# A Nanobody on Ribonuclease P Protein Component 4: Reading the Interface, Mutation by Mutation

Let's begin with the surface our binder covers. It is mostly strand and loop, rich in positive charge, with a patch of backbone that side chains can hydrogen-bond to. It belongs to ribonuclease P protein component 4 from the archaeon Methanocella, part of the enzyme that trims precursor tRNAs. The binder is a nanobody, a single antibody domain that reaches its target mainly through three loops, CDR1, CDR2 and CDR3.

Target sequence: MKGKSKKGRDQRSFNVDLANQRIERLFEMAAEVYPERPDLADRYVDIARRISMRHRVSIPRELKRNVCKDCYAYLRPGSNARVRADGHNVVITCLKCGGVRRYPYK

Starting binder sequence: QVQLVESGGGLVQAGGTLKLSCAASGSISDFYFMAWYRQAPGKQRELVASILSYGSTYYADSVKGRFTISKDNAENTLYLRMNSLKPEDTAVYYCKASRELDGRPYKYWGQGTQVTVSS

The two are predicted to dock like this:
């Protein structure tokens, strides 16, 4: 149930919006630093995951594909992750830990 | 129950070459992921190189161009050829393999082999 169009009225709505903005910014920063500082990219993703848990907001699905579900490394396709199609699925394999996840097409 | 046993470690001079082997007790063609990791004293275990069942490889920046990962499905063995060794490569090297059974991932580790590079 969405609140009314009053900006800033619902404290939960405001906190969720701020958390989402921070999560998105952290993933942007991770992508930017990854080529030179993959360790820093991993830290940014860790912070984003902690924000997601604290405020109980989901990381957007498109961004979840950039995080290994097993070792939580930031994943860059073509570098430390392999992406392939398998029938009706997108298959992502983390080359750092071997974690594999399948995501269906629409 | 797959057992992985590493061999080929030892003491070598800087600039030297070693070839590590990881023998599996079963068929390695079933593993979608095999890899070498290493751990130096006081440091975290780090990936050295990995290979997927279809041949894609990945190397840590610190070993790229010097190390080569390969496997032999007929001999059920994973290899790491290490050229131009440096004292910084001194560590215990571990073999890892992963497979899926009934949609569930299973991981297997070897006990490790010591590599010591003297200057």
């Amino acid at each position: 149930m969405k609140g009314k169009s009053k900006k800033g009225r619902d404290q939960r709505s405001f906190n969720v919006d701020l958390a989402n903005q921070r999560i998105e910014r952290l993933f942007e920063m991770a992508a930017e630093v990854y080529p030179e500082r993959p360790d820093l990219a991993d830290r940014y993703v860790d912070i984003a995951r902690r924000i997601s848990m604290r405020h109980r907001v989901s990381i957007p699905r498109e961004l979840k594909r950039n995080v290994c579900k097993d070792c939580y490394a930031y994943l860059r396709p073509g570098s430390n992750a392999r992406v392939r199609a398998d029938g009706h699925n997108v298959v992502i394999t983390c080359l750092k830990c071997g974690g594999v996840r399948r995501y269906p097409y629409k | 129950q797959v057992q992985l046993v590493e061999s080929g470690g030892g003491l070598v001079q800087a600039g030297g070459t070693l070839k590590l082997s990881c023998a599996a007790s079963g068929s390695i063609s079933d593993f979608y992921f095999m890899a070498w990791y290493r751990q130096a004293p006081g440091k975290q275990r780090e990936l050295v190189a990995s290979i997927l069942s279809y041949g894609s490889t990945y190397y840590a920046d610190s070993v790229k161009g010097r190390f080569t990962i390969s496997k032999d499905n007929a001999e059920n063995t994973l290899y790491l050829r290490m050229n131009s060794l440096k004292p910084e490569d001194t560590a215990v090297y571990y073999c890892k393999a992963s497979r899926e059974l009934d949609g569930r991932p299973y991981k297997y580790w070897g006990q490790g082999t010591q590599v010591t590079v003297s200057s």

Residues are numbered straight along each chain, not by an antibody scheme. The structures here are computed, and so is every verdict on binding: it comes from interface scoring, not from the bench.

In the starting model, the target's L95 to G98 stretch is the center of attention. From CDR1, binder Y32 hydrogen-bonds to the backbone of G98 and rests on V100, while F33 lies against L95, C97 and G98. From CDR2, S50 hydrogen-bonds to the backbone of L95, L52 nestles among R82, T93 and L95, and Y58 covers S79, N80 and L95. From CDR3, K96 hydrogen-bonds to the backbone of C97, and E100 forms a salt bridge with R102. Two framework residues, Y37 and L47, both meet the target's K96.

Each design below is compared with the best one so far, which we call the parent.

## S to G at position 98

S98 sits in CDR3 and has no steady contact with the target. The mutation removes its whole side chain. Versus the parent, the glycine variant is probably the weaker binder, so the parent stays. The model offers no reliable placement for G98, and the contacts don't explain the loss. Perhaps the serine hydroxyl helps the loop itself.

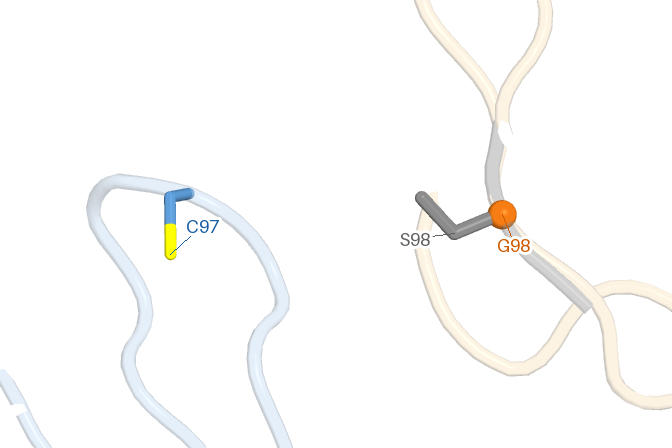
Close-up of S98G laid onto the earlier pose, with the old side chain in gray, the new residue in orange and target residue C97 in blue. Throughout, dashed lines are the polar contacts of just the one model drawn; the text counts only contacts that most of the models share.

## L to F at position 52, Y to F at position 58

Both residues are in CDR2. L52 touches R82, T93 and L95 of the target; Y58 touches S79, N80 and L95. For this double variant, we'd expect binding to be weaker than the parent's, and neither mutation is kept. Neither phenylalanine is placed with confidence. F52 is bulkier than leucine and may fit poorly, but the pair alone can't tell us which change does the harm.

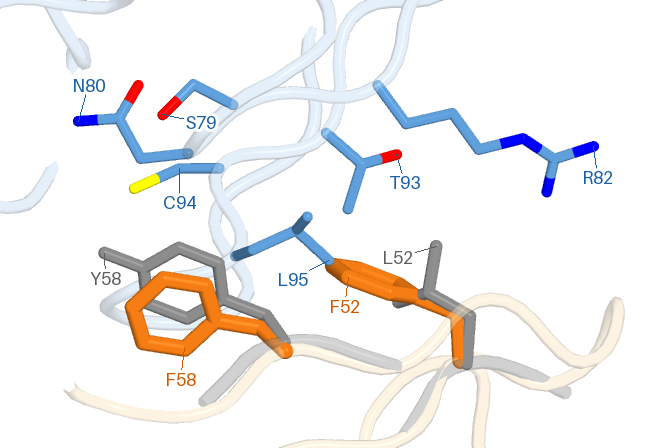
Close-up of L52F and Y58F laid onto the earlier pose, near target residues S79, N80, R82, T93, C94 and L95.

## Y to T at position 32, Y to A at position 58

Here two tyrosines shrink. Y32 hydrogen-bonds to the backbone of G98 and leans on V100, and Y58 covers S79, N80 and L95. Applied to this binder, the pair is predicted to be detrimental to binding the target, and the parent carries on unchanged. We get no dependable new contacts for T32 or A58. The likely problem is lost bulk, since both replacements are much smaller, though the blame can't be divided.

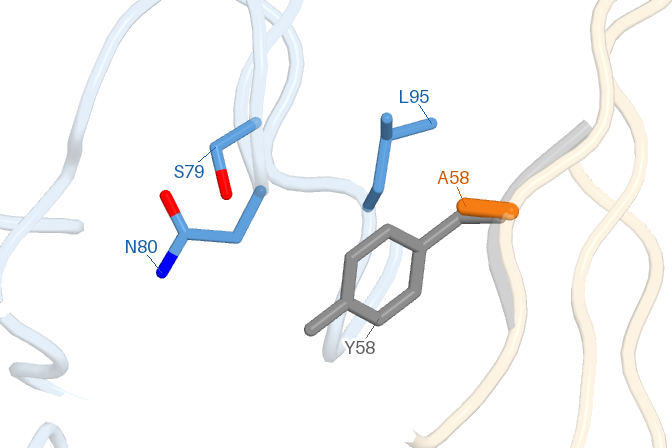
Close-up of Y58A laid onto the earlier pose, near target residues S79, N80 and L95.

## L to R at position 52, Y to D at position 58

The same two CDR2 positions now take charges: L52, lying against R82, T93 and L95, becomes positive, and Y58, lying against S79, N80 and L95, becomes negative. Versus the parent, this design is probably the weaker binder, and it is set aside. Neither new side chain settles into a pose we can trust. An arginine facing the target's R82 may well be repelled, but D58 could also contribute.

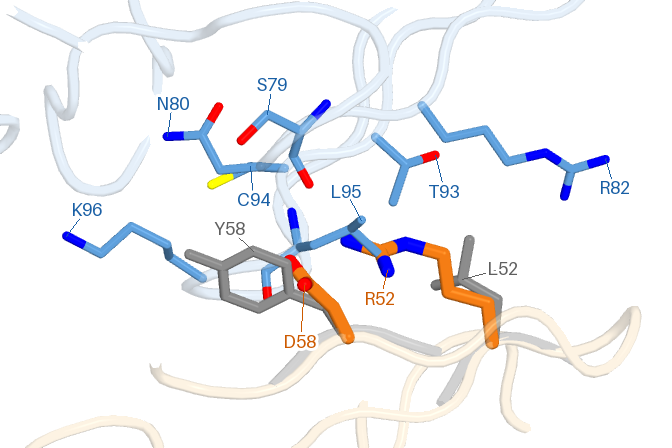
Close-up of L52R and Y58D laid onto the earlier pose, near target residues S79, N80, R82, T93, C94, L95 and K96.

## F to L at position 33

F33, in CDR1, rests on L95, C97 and G98 of the target. Leucine stays greasy but gives up the aromatic ring. For the leucine variant, we'd expect binding to be weaker than the parent's, so F33 remains. The new contacts are too uncertain to read. The inference is that greasiness alone isn't enough here, and that the flat ring matters.

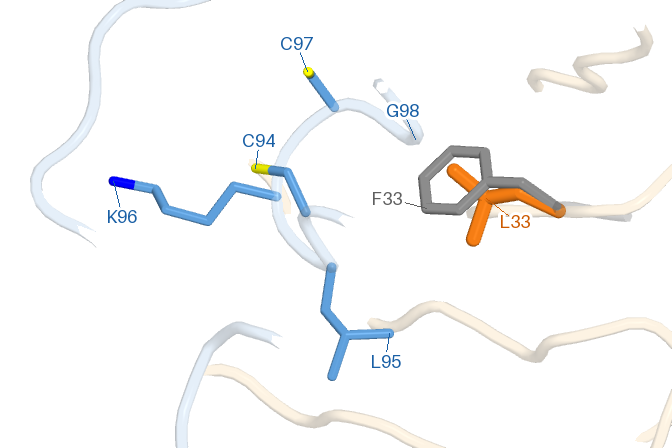
Close-up of F33L laid onto the earlier pose, near target residues L95, C97 and G98.

## Y to Q at position 32, S to A at position 98

Y32 makes its hydrogen bond to the backbone of G98 and sits on V100, while S98 has no steady partner on the target. Applied to this binder, the two mutations together are predicted to be detrimental to binding, and the parent holds. Q32 and A98 both lack a trustworthy placement. Glutamine is polar but has no ring to lay on V100, which may account for some of the loss; A98 may add to it.

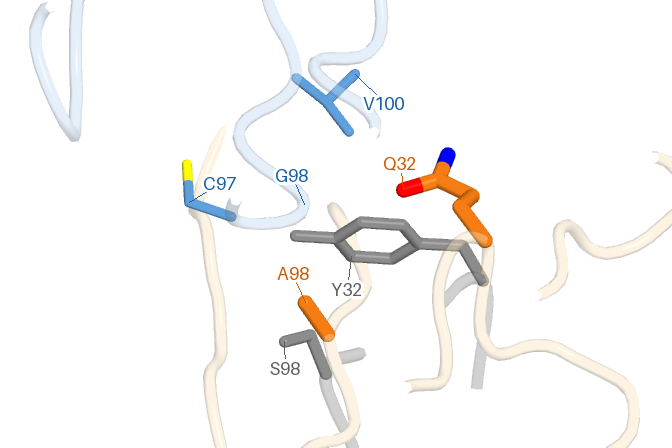
Close-up of Y32Q and S98A, near target residues C97, G98 and V100.

## F to Q at position 33, E to R at position 100

F33 covers L95, C97 and G98, and E100, in CDR3, forms a salt bridge with the target's R102. Versus the parent, the double variant is probably the weaker binder, and both original residues stay. No firm contacts emerge for either replacement. R100 would put positive charge opposite positive charge, a plausible handicap, but Q33 also gives up an aromatic ring, so the two effects remain tangled.

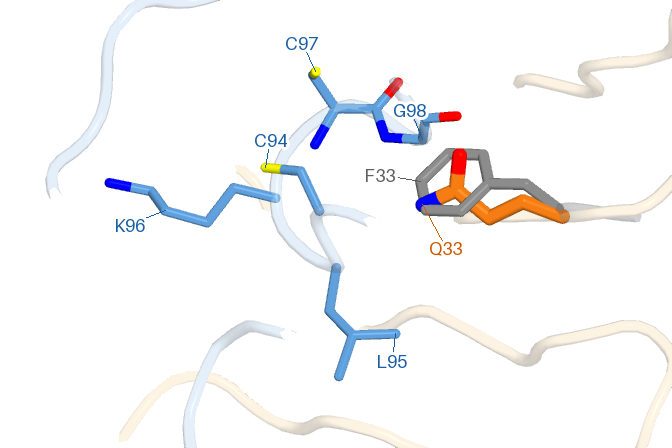
Close-up of F33Q laid onto the earlier pose, near target residues L95, C97 and G98.

## L to R at position 52

This time the arginine comes alone, replacing the leucine that touches R82, T93 and L95. For this variant, we'd expect binding to be weaker than the parent's, and L52 is retained. The modelled position of R52 is again unreliable. Even so, the single mutation tells us that arginine here is enough for a predicted loss without any change at position 58. Repulsion from R82 remains a reasonable guess.

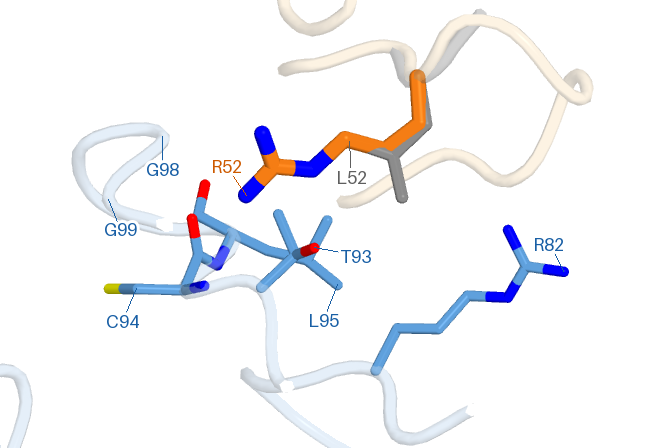
Close-up of L52R laid onto the earlier pose, near target residues R82, T93 and L95.

## S to T at position 56, P to Q at position 105

S56, in CDR2, only grazes the target's R82, and P105, in CDR3, has no steady contact. Applied to this binder, the pair is predicted to be beneficial for binding the target. Both mutations carry forward, and this design becomes the parent. T56 now brushes L95 as well as R82, and Q105 lightly meets G98 and V100. Slightly larger side chains may simply reach more of the surface, but we can't say which mutation deserves the credit.

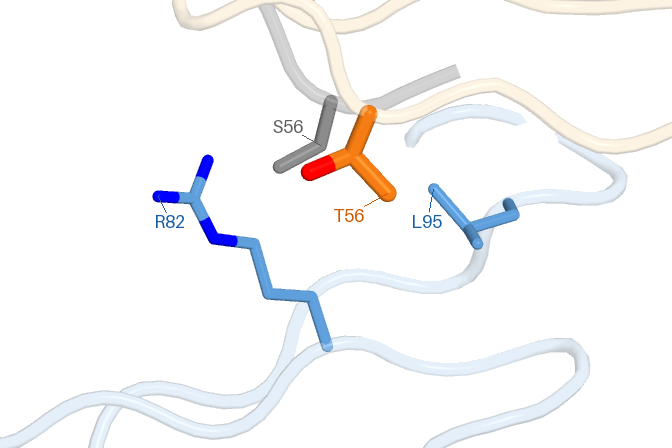
Close-up of S56T, near target residues R82 and L95.

## S to K at position 50, T to W at position 56

S50 hydrogen-bonds to the backbone of L95, and the newly acquired T56 lightly touches R82 and L95. Versus the parent, this variant is probably a much weaker binder, and both mutations are dropped. Neither K50 nor W56 has a believable pose. Both are far larger than the residues they replace, so crowding is the natural suspicion, with no way to separate the two.

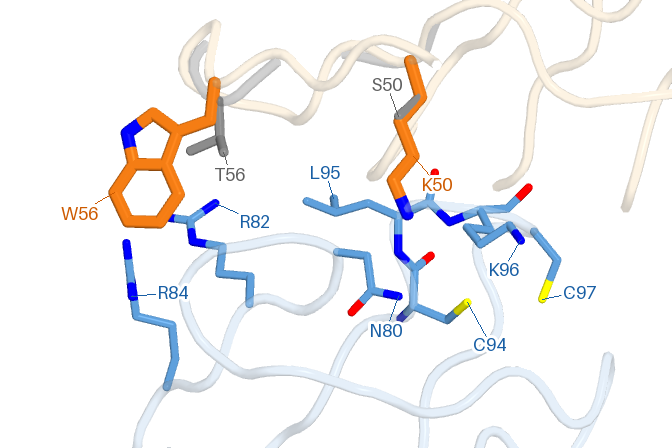
Close-up of S50K and T56W laid onto the earlier pose, near target residues R82, L95 and K96.

## K to Y at position 96, Q to L at position 105

Binder K96 hydrogen-bonds to the backbone of C97, and Q105 lightly touches G98 and V100. For this CDR3 pair, we'd expect binding to be far weaker than the parent's, so K96 and Q105 stay. The model leaves the new contacts unresolved. Trading lysine for tyrosine gives up a long, charged side chain and may cost the bond to C97, though L105 shares the suspicion.

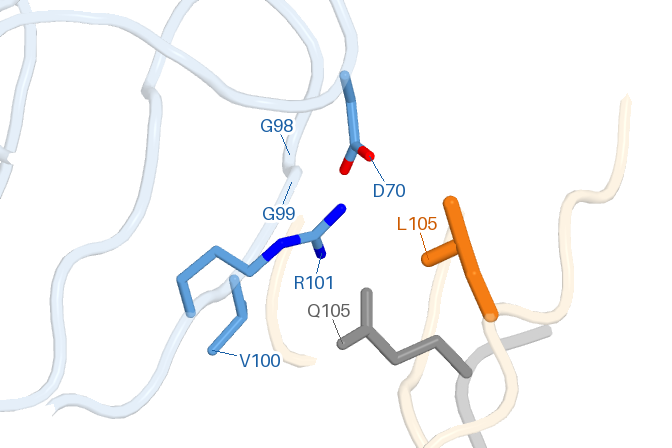
Close-up of Q105L laid onto the earlier pose, near target residues G98, V100 and R101.

## D to E at position 102

D102 is in CDR3 and has no steady contact with the target. Glutamate keeps the negative charge and is slightly longer. Applied to this binder, the mutation is predicted to be beneficial for binding, and E102 joins the parent. Yet E102 has no steady target contact either. The contacts don't explain the gain, and we should leave it at that.

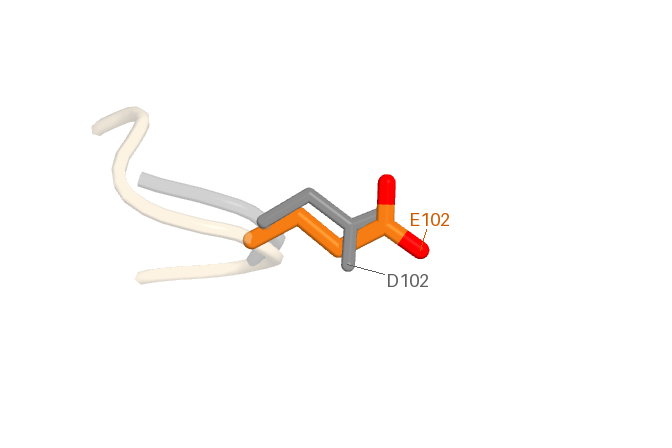
Close-up of D102E, with no target residue close enough to be drawn.

## Y to H at position 32

Y32 holds its hydrogen bond to the backbone of G98 and its place on V100. Histidine keeps an aromatic ring, but a smaller and more polar one. Versus the parent, the histidine variant is probably a far weaker binder, and Y32 stays. H32 can't be placed with assurance. Since this mutation stands alone, it suggests that a ring by itself isn't sufficient; tyrosine's greater size may be needed.

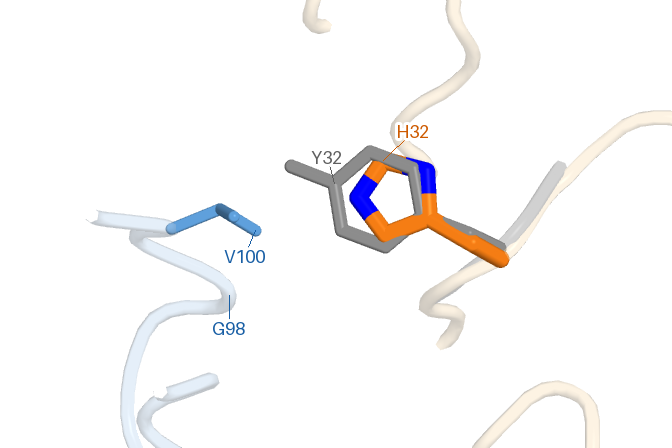
Close-up of Y32H laid onto the earlier pose, near target residues G98 and V100.

## L to F at position 52

Now phenylalanine is tried alone at position 52, where the parent's leucine rests on R82 and L95. For this variant, we'd expect binding to be far weaker than the parent's, and leucine is kept. There is no secure pose for F52. Like arginine, phenylalanine is larger than leucine, so a shortage of room is a fair inference, and no partner mutation is present to share the blame.

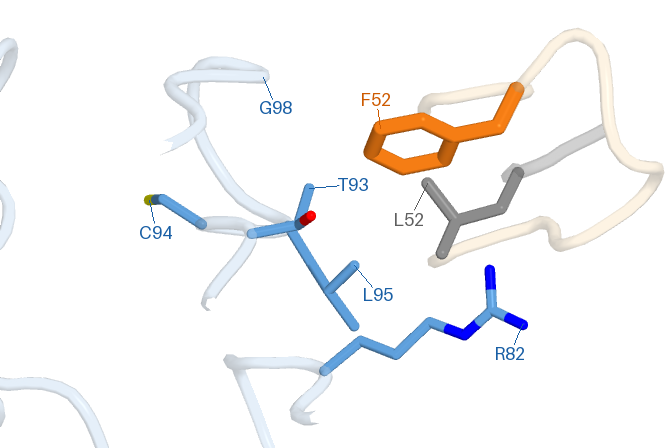
Close-up of L52F, near target residues R82, T93 and L95.

## S to D at position 53

S53, in CDR2, has no steady contact, but the target's R82 is nearby. Applied to this binder, the mutation to aspartate is predicted to be beneficial for binding the target, and D53 enters the parent. D53 forms a salt bridge with R82, and attraction between opposite charges is the likely reason. Around it, Y32 now also rests on G98, L52 on T93, and T56 more firmly on L95.

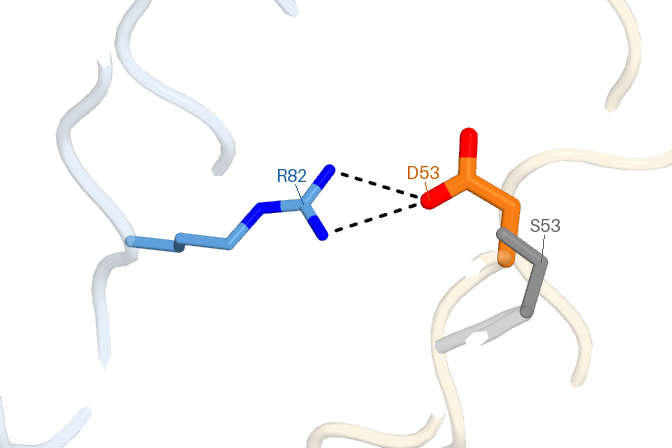
Close-up of S53D, near target residue R82.

## F to W at position 33

F33 still lies against L95, C97 and G98; tryptophan offers a larger aromatic surface. Versus the parent, the tryptophan variant is probably a much weaker binder, so F33 remains. W33 does gain a hydrogen bond to the backbone of L95 and keeps touching C97 and G98, while Q105 settles on V100. But L52 loses T93, T56 loses L95, and K96 loses its bond to C97. The extra bulk probably disturbs its neighbors.

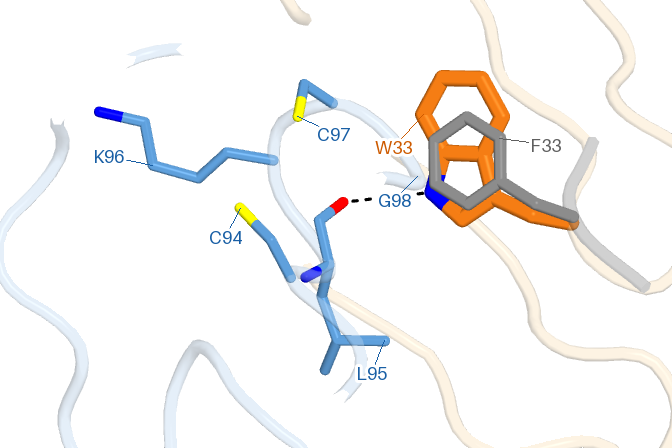
Close-up of F33W, near target residues L95, C97 and G98.

## Y to L at position 58, K to R at position 107

Y58 covers S79, N80, L95 and K96 of the target, and K107, in CDR3, just grazes D70. For this pair, we'd expect binding to be on par with the parent's, so the parent is left as it is. L58 keeps N80 and L95 but gives up S79 and K96, and T56 loses L95. Meanwhile R107 forms a salt bridge with D70. That new charge pairing may offset the lost contacts.

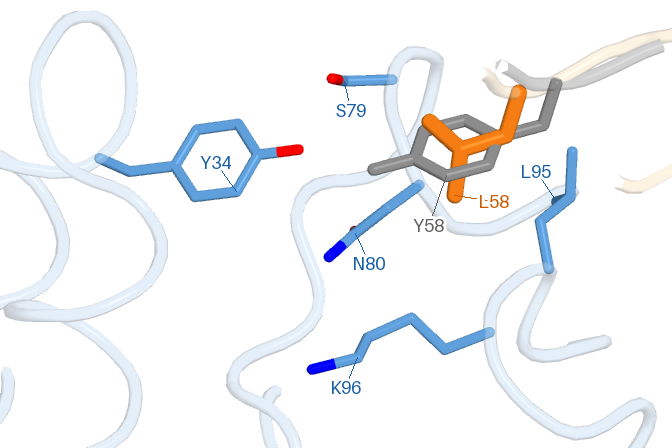
Close-up of Y58L, near target residues S79, N80, L95 and K96.

## Where the binder ends up

The best design is the parent from that last comparison. It carries S53D, S56T, D102E and P105Q, and is predicted to bind far better than the starting nanobody, through an interface modelled with moderate confidence.

Final binder sequence: QVQLVESGGGLVQAGGTLKLSCAASGSISDFYFMAWYRQAPGKQRELVASILDYGTTYYADSVKGRFTISKDNAENTLYLRMNSLKPEDTAVYYCKASRELEGRQYKYWGQGTQVTVSS

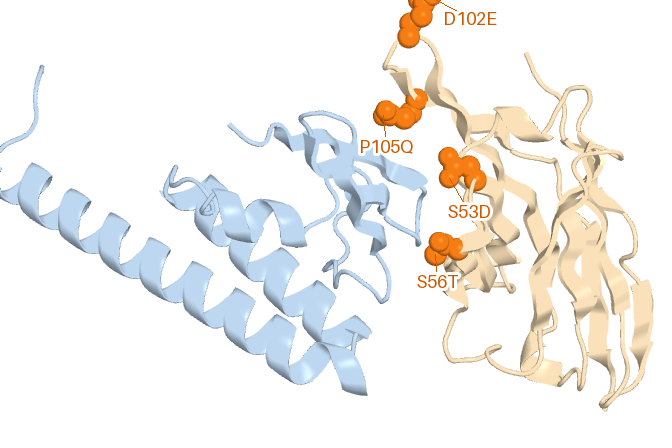
The whole final complex, with the target in pale blue, the binder in pale orange and the side chains that differ from the start as orange spheres.

## What this target wants from a binder

The predictions favor aromatic side chains of the right size in CDR1. At position 32, tyrosine is preferred: histidine alone is costly, and threonine and glutamine fare badly in pairs. At 33, phenylalanine is favored over both the smaller leucine and the larger tryptophan.

In CDR2, position 52 calls for leucine, compact and greasy; phenylalanine and arginine each lose on their own. Beside it, a negative charge at 53 suits the target's R82. Serine at 50 and a small residue at 56 look wise, though lysine and tryptophan there were only tried together. Position 58 seems more forgiving: leucine holds even alongside K107R, while phenylalanine, alanine and aspartate appear only in losing pairs.

In CDR3, the predictions favor keeping K96 for the backbone of C97 and E100 for R102, though each was tested only with a partner. S98 also seems worth keeping, and E102 helps for reasons the contacts don't show. Q105 arrived together with T56, so its own value is open.

Overall, the advice is to meet the target's arginines with negative charge, keep the side chains that bond to its L95 to G98 backbone, and avoid oversized residues in the middle of the interface.